# Fitting a helical minibinder to a PilZ domain surface

How can a small protein grip a surface where greasy side chains lie among acids and exposed backbone groups? Covering nonpolar atoms is favorable, but a polar group taken out of water usually needs a new partner. That is the problem posed by a patch of loops and strands on the target, a PilZ domain-containing protein from Pseudomonadota.

The target sequence: MSQEFRRARRRKAHEPIPVTDAMTGEVIGQIGNLSESGMLLLANQPLVNDALYQFRFPLEAPDGRPSELEIGAHLLWSDEAQAPGQHWIGFRFIGQGEAQLRQLRAWVKAPGSQYA

The starting design, a helical minibinder of 65 residues: MSKREVILENLKEMKEFLKSIKKKSEEVKKLIKKVEEMQKNPELLDDLKALYMIRRAYFIIKLKQ

Every structure and binding effect described here is a computational prediction, not a measurement.

Binder helix 1 lies along the target loop from Ala22 to Glu26. Binder helix 4 meets target Met23 in the same loop and continues across target Asp50, Leu52 and their neighbors. Each candidate carries one change from the parent, the best design so far.

## The ends of the interface

What happens with Lys3Thr? In helix 1, binder Lys3 rests against target Thr24 and Glu26 and forms a salt bridge with the glutamate.

The candidate underperforms in silico, so lysine stays. Threonine touches the same target residues, but offers Glu26 a hydrogen bond in place of the salt bridge. A short, neutral side chain is probably a poorer partner for this carboxylate than a long, positive one.

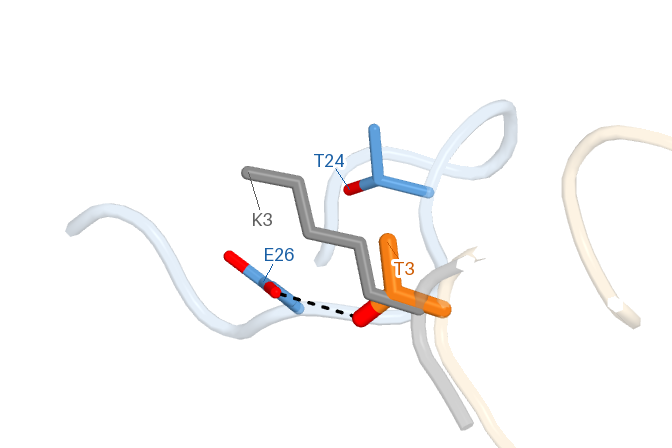
Lys3Thr is shown beside target Thr24 and Glu26, with the old side chain in gray, the new one in orange and target residues in blue. Each close-up shows one of several predicted models, with close polar atoms joined by dashes; a bond that most other predictions lack is treated as absent in the text.

How does Phe59Leu fare? At the other end of the interface, in helix 4, binder Phe59 lies against target Leu52 and Ile94.

Predicted affinity is higher, and this candidate becomes the parent. Leucine keeps the contact with target Leu52 and gives up Ile94, so the contacts alone do not explain the gain. A smaller aliphatic group may settle here more easily than a rigid ring.

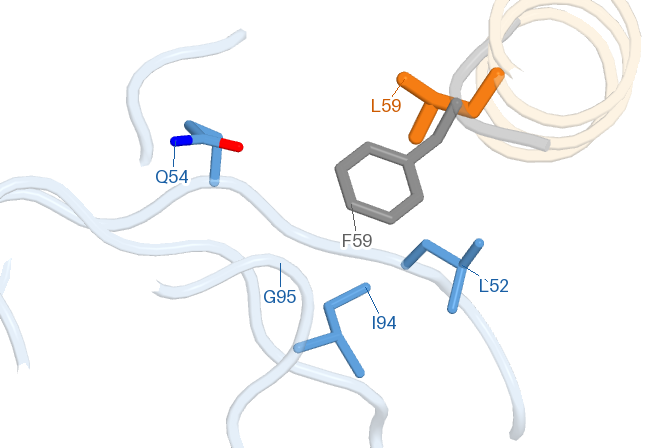
Phe59Leu is shown with target Leu52, Gln54, Ile94 and Gly95.

What does Leu59Met do at the same position? The parent's leucine touches target Leu52.

The two designs perform about equally in silico, and leucine is retained. Methionine also touches target Leu52 and finds no further partner, which suggests that in this parent either nonpolar side chain does the same job.

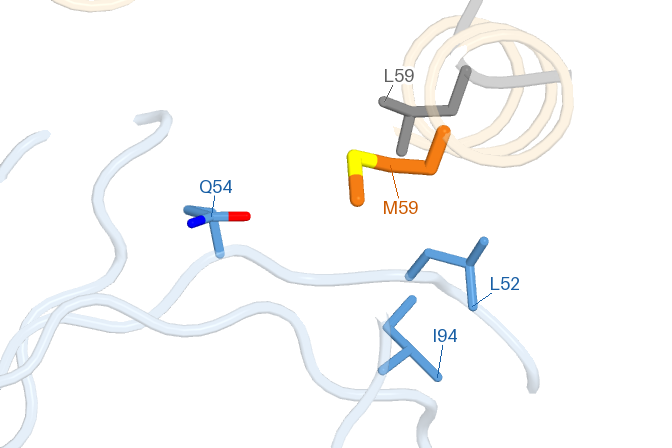
Leu59Met is shown with target Leu52, Gln54 and Ile94.

## Helix 1 along the target loop

What follows from Asn10Val? Binder Asn10 hydrogen-bonds to the backbone of target Ala22 and Met23 and also nestles against Met23.

Predicted affinity is far lower, and the change is dropped. The candidate has no reliable placement on the target, so its contacts cannot be described. Valine's side chain cannot form hydrogen bonds, and the likely cost is a stretch of target backbone left without its partner.

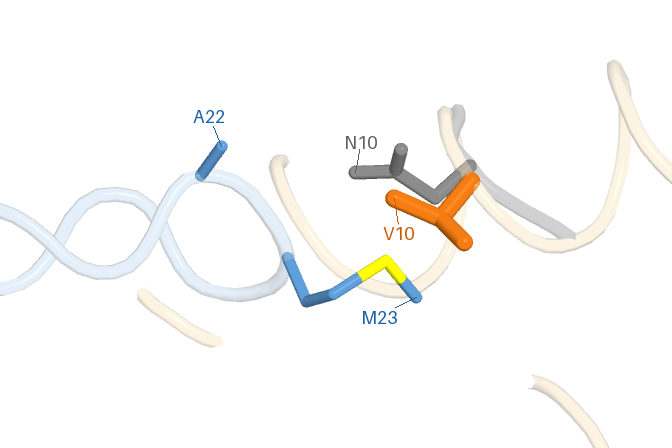
Asn10Val is laid onto the parent's pose beside target Ala22 and Met23.

One helical turn away, what is the effect of Val6Gln? Binder Val6 sits against target Thr24 and Gly25.

This candidate underperforms the parent by a wide margin in silico, and valine stays. No convincing bound arrangement emerges. Glycine lets a neighbor come close to the backbone, and a polar amide in that spot may lose its water without gaining a hydrogen bond in return.

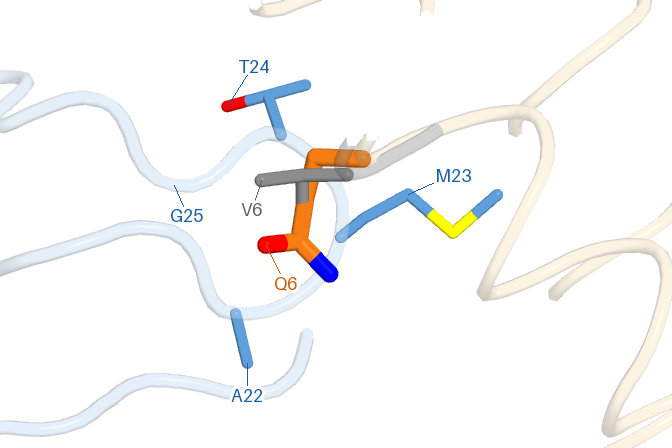
Val6Gln is shown with target Ala22, Met23, Thr24 and Gly25.

How does the design respond to Lys3Tyr? The parent's lysine contacts target Thr24 and pairs its charge with target Glu26.

The result is a much lower predicted affinity, so the parent stands. Where this candidate would sit is uncertain. Like threonine, tyrosine removes the positive charge, and its bulky ring may also be hard to accommodate beside the loop, which could account for the larger loss.

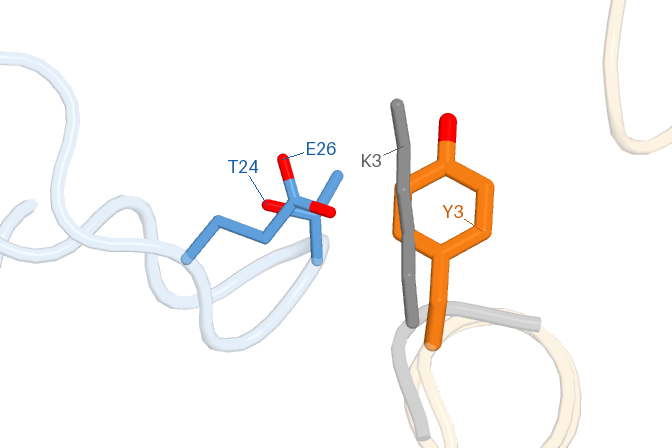
Lys3Tyr is shown with target Thr24 and Glu26.

## Around the target's Met23 and farther out

What comes of Lys30Asp? Binder Lys30 belongs to helix 2 and has no lasting contact with the target.

Predicted affinity is essentially unchanged, and the change is not kept. Aspartate makes no steady contact either, although elsewhere binder Tyr52 loses touch with target Val48. The reversal of charge is probably tolerated because it lies outside the interface.

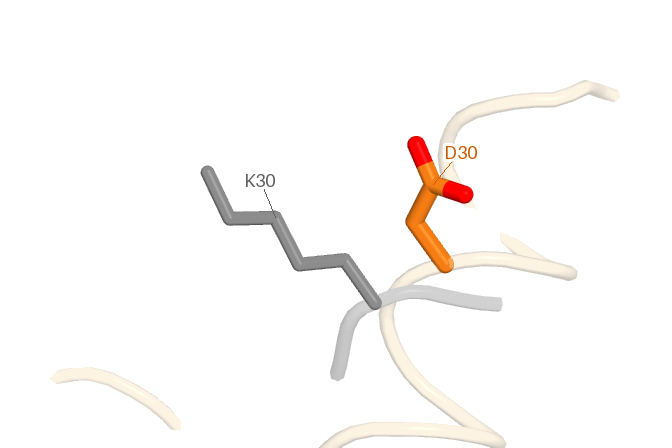
Lys30Asp is shown with no target residue close enough to be drawn.

What about Leu51Tyr? From helix 4, binder Leu51 presses on target Met23, which helix 1 also contacts.

In silico the candidate underperforms severely, and it is set aside. No trustworthy model of the complex results. A plausible reading is that the space around this methionine suits a compact nonpolar group and cannot take a larger ring tipped with a hydroxyl.

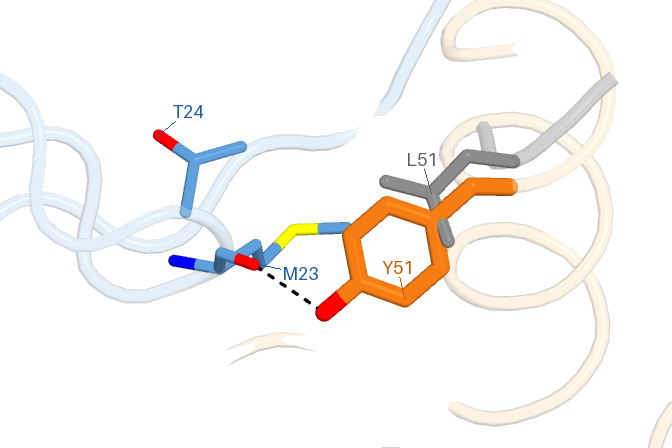
Leu51Tyr is shown with target Met23 and Thr24.

How does Leu48His compare with the parent? Binder Leu48, also in helix 4, only grazes target Thr24, Gln45 and Val48.

Its predicted affinity is lower, so leucine remains. Histidine holds no steady target contact, but the interface shifts around it. Binder Leu11 and Met14 gain contact with target Met23, and binder Arg55 gains a salt bridge to target Asp21. Meanwhile binder Tyr52 comes away from target Met23, and binder Arg56 loses its salt bridge to target Asp50. The losses may outweigh the gains, which suggests that a marginal residue can affect how its whole helix sits.

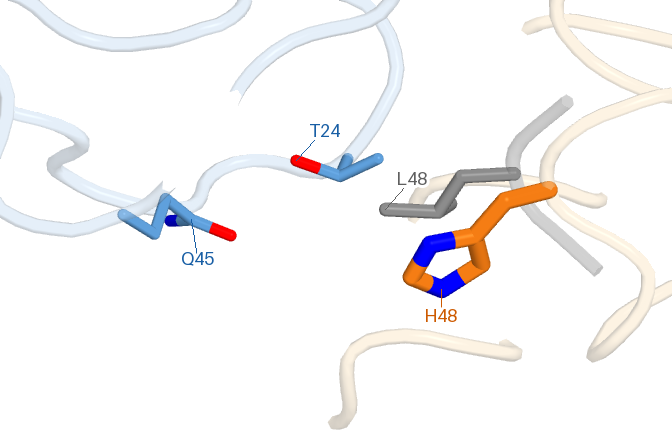
Leu48His is shown with target Thr24 and Gln45.

Back in helix 1, what does Val6Ala do? The parent's valine covers target Thr24 and Gly25.

Predicted affinity falls far below the parent's, and valine is kept. The candidate cannot be placed on the target with confidence. Alanine favors helices but is probably too small to cover this part of the loop. Taken with the glutamine result, this points to a need for enough nonpolar bulk.

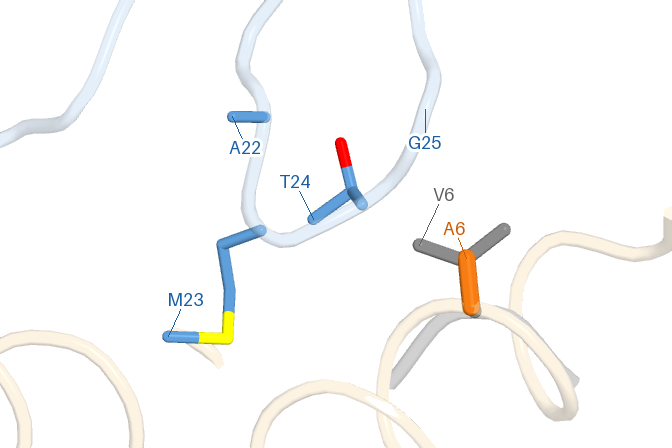
Val6Ala is shown with target Ala22, Met23, Thr24 and Gly25.

## Helix 4 over the target strands

What is the outcome of Tyr52Trp? Binder Tyr52 hydrogen-bonds to target Asp21 and lies among target Met23, Val48, Ala51 and Tyr53.

The candidate greatly underperforms in silico and is discarded. Its position on the target is unresolved. Tryptophan is still aromatic and can donate a hydrogen bond, but its ring system is wider and its donor sits elsewhere, so it probably cannot fit the space and reach target Asp21 as tyrosine does.

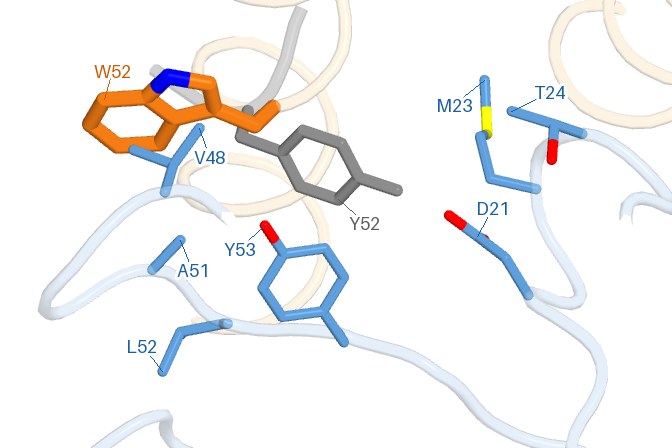
Tyr52Trp is shown with target Asp21, Met23, Thr24, Val48, Ala51, Leu52 and Tyr53.

What happens with Arg55Gln? In the parent, binder Arg55 leans on target Met23, without the hydrogen bond to target Gln54 that it makes in the starting design.

Predicted affinity is far higher, making this candidate the new parent. Glutamine keeps the contact with target Met23 and adds a hydrogen bond to the backbone of target Leu52. Binder Met14 also regains its starting contact with target Met23, while binder Tyr52 loses target Ala51. The shorter amide seems well placed to satisfy the strand's backbone, and it may spare the cost of partly burying an unpaired charge.

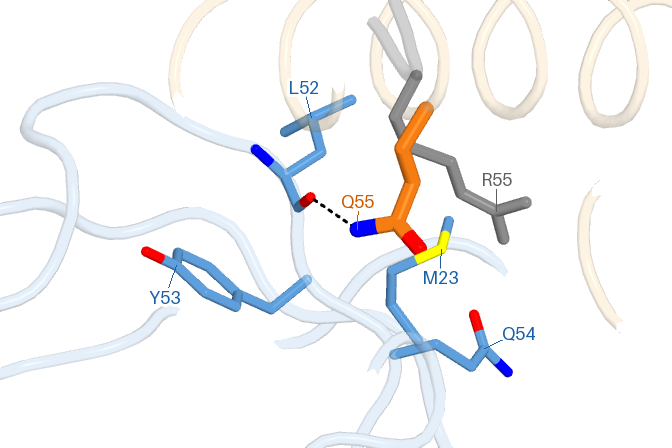
Arg55Gln is shown with target Met23, Leu52, Tyr53 and Gln54.

How does Leu59Met fare in this parent? Binder Leu59 still rests on target Leu52.

The candidate outperforms the parent in silico and takes its place. Methionine now reaches target Tyr53 as well as Leu52. The same change is neutral beside binder Arg55, so glutamine one turn away may leave room for the flexible chain or seat the helix differently. The value of a change can depend on its neighbors.

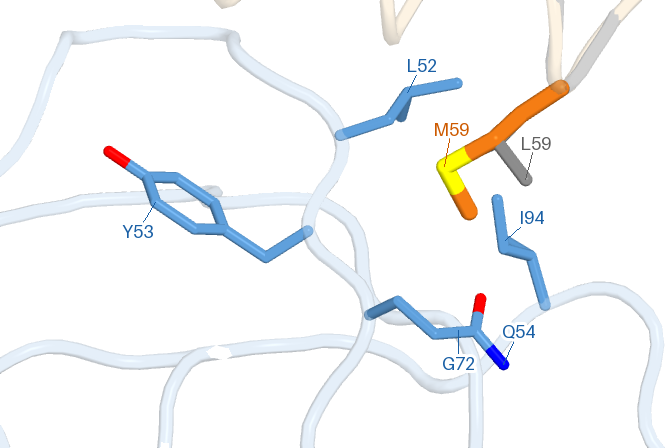
Leu59Met is shown with target Leu52, Tyr53, Gln54, Gly72 and Ile94.

## The contact faces of helices 1 and 4

What does Val6Met bring? In a parent that now carries Arg55Gln + Phe59Met, binder Val6 still meets target Thr24 and Gly25.

Predicted affinity stays about level, and valine remains. Methionine covers the same target residues, though binder Met14 loses its contact with target Met23. Since methionine and glutamine are similar in length, polarity looks a likelier cause of the glutamine result than size, with the caveat that the parents differ.

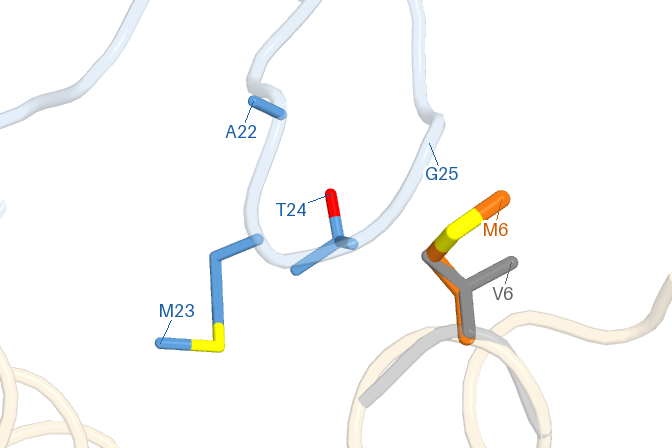
Val6Met is shown with target Ala22, Met23, Thr24 and Gly25.

What is the effect of Lys3Tyr in this parent? Binder Lys3 continues to touch target Thr24 and form its salt bridge with target Glu26.

Once more the candidate underperforms heavily in silico, and lysine stays. There is again no dependable bound structure. The changes in helix 4 apparently do not make up for exchanging this flexible, charged side chain for a neutral ring.

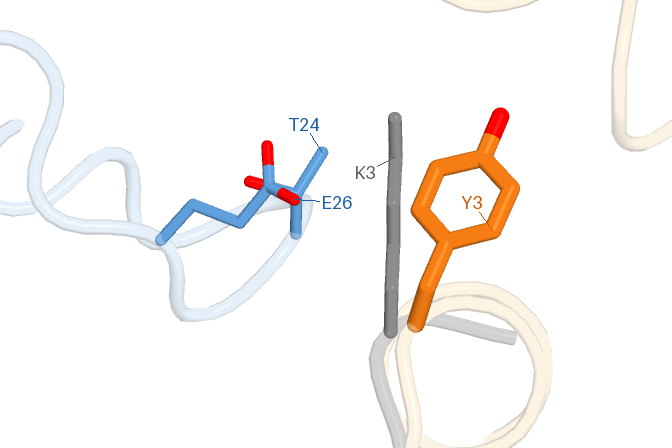
Lys3Tyr is laid onto the parent's pose beside target Thr24 and Glu26.

What follows from Tyr52Phe? The parent's tyrosine hydrogen-bonds to target Asp21 and contacts target Met23, Val48 and Tyr53.

Predicted affinity is much lower, so tyrosine is kept. No clear binding mode is found. Phenylalanine differs only in lacking the hydroxyl, which makes the hydrogen bond to target Asp21 the likeliest missing piece. As with tryptophan, being aromatic does not appear to be enough.

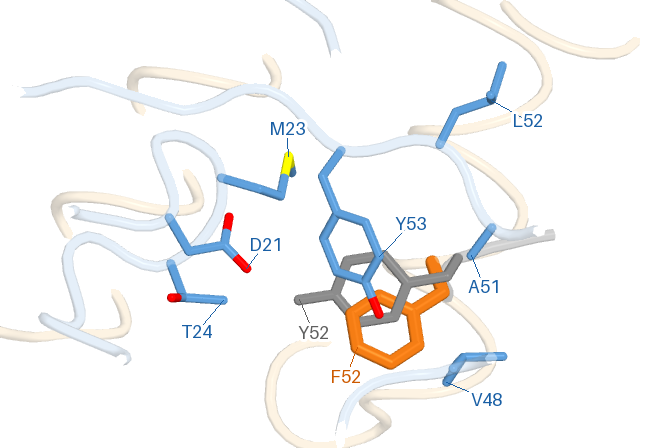
Tyr52Phe is shown with target Asp21, Met23, Thr24, Val48, Ala51, Leu52 and Tyr53.

How does Met59Asn compare? Binder Met59 stretches across target Leu52 and Tyr53.

It underperforms sharply in silico and is not carried forward. The prediction leaves its placement in doubt. Phenylalanine, leucine and methionine all offer target Leu52 a nonpolar surface, whereas asparagine is probably too short and too polar to do so.

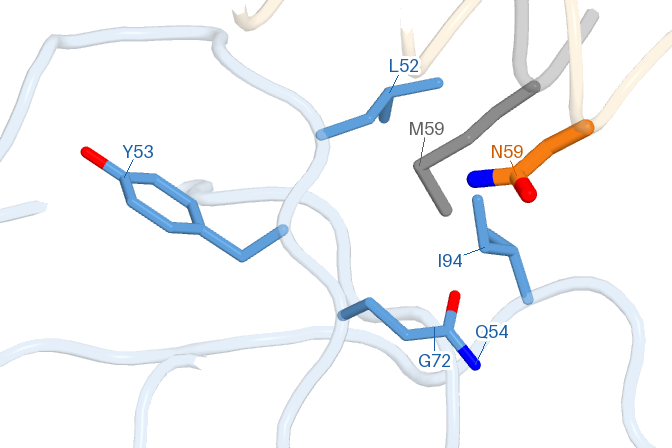
Met59Asn is shown with target Leu52, Tyr53, Gln54, Gly72 and Ile94.

What comes of Met14Ile? From helix 1, binder Met14 touches target Met23.

Candidate and parent are roughly tied in silico, so methionine stays. Isoleucine only brushes target Met23. This contact comes and goes among the candidates without tracking their outcomes, so it probably contributes little.

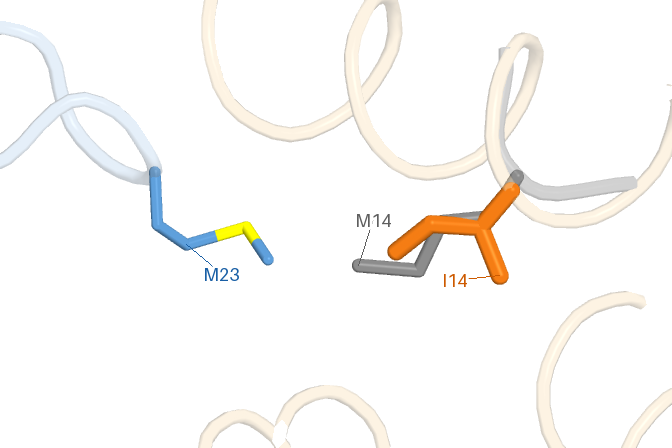
Met14Ile is shown with target Met23.

What does Gln55Pro do? Binder Gln55 lies against target Met23 and hydrogen-bonds to the backbone of target Leu52.

Predicted affinity is far lower, and the parent stands. The complex cannot be modelled reliably. Proline lacks both the side-chain amide that reaches the target and the backbone NH that a helix uses, so it likely removes the hydrogen bond and distorts helix 4 as well.

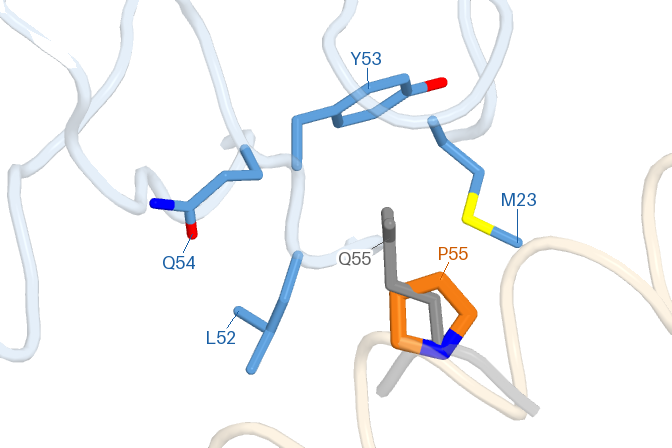
Gln55Pro is shown with target Met23, Leu52, Tyr53 and Gln54.

## The whole interface

The best design overall carries Arg55Gln + Phe59Met, with position 59 reached by way of leucine. It far outperforms the starting design in silico, and its interface is predicted with confidence.

Its sequence: MSKREVILENLKEMKEFLKSIKKKSEEVKKLIKKVEEMQKNPELLDDLKALYMIQRAYMIIKLKQ

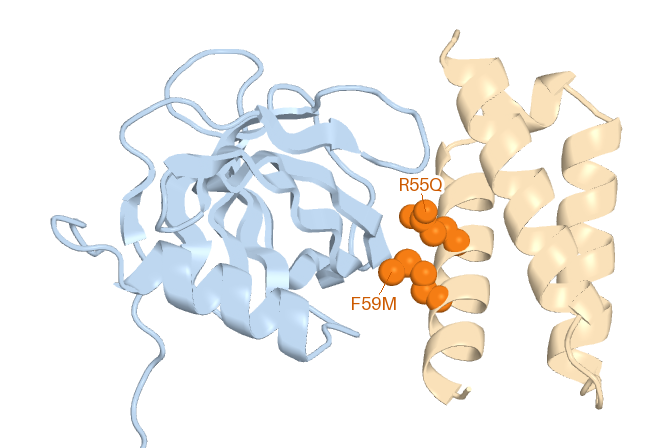
The whole final complex is shown with the target in pale blue, the binder in pale orange and the side chains that differ from the start as orange spheres.

The predictions favor a binder that surrounds target Met23 while pairing the polar groups nearby. On binder helix 1, that means lysine at position 3 for target Glu26, a nonpolar side chain such as valine or methionine at 6 over target Thr24 and Gly25, and asparagine at 10 for the loop backbone.

On binder helix 4, they favor leucine at 48 and 51, tyrosine at 52 with its hydroxyl meeting target Asp21, and glutamine at 55 for the backbone of target Leu52. Position 59 does best with a nonpolar, nonaromatic side chain, preferably methionine once Gln55 is present. Binder Ile7 contacts target Thr24 and binder Arg56 pairs with target Asp50, but neither is varied, so their importance is untested. Binder positions 14 and 30 each tolerate the one change tried.

The predictions weigh against removing the binder's charge at 3 or its hydrogen-bonding groups at 10 and 52. They also disfavor alanine at 6, polar amides at 6 or 59, histidine at 48, tyrosine at 3 or 51, tryptophan at 52 and proline at 55.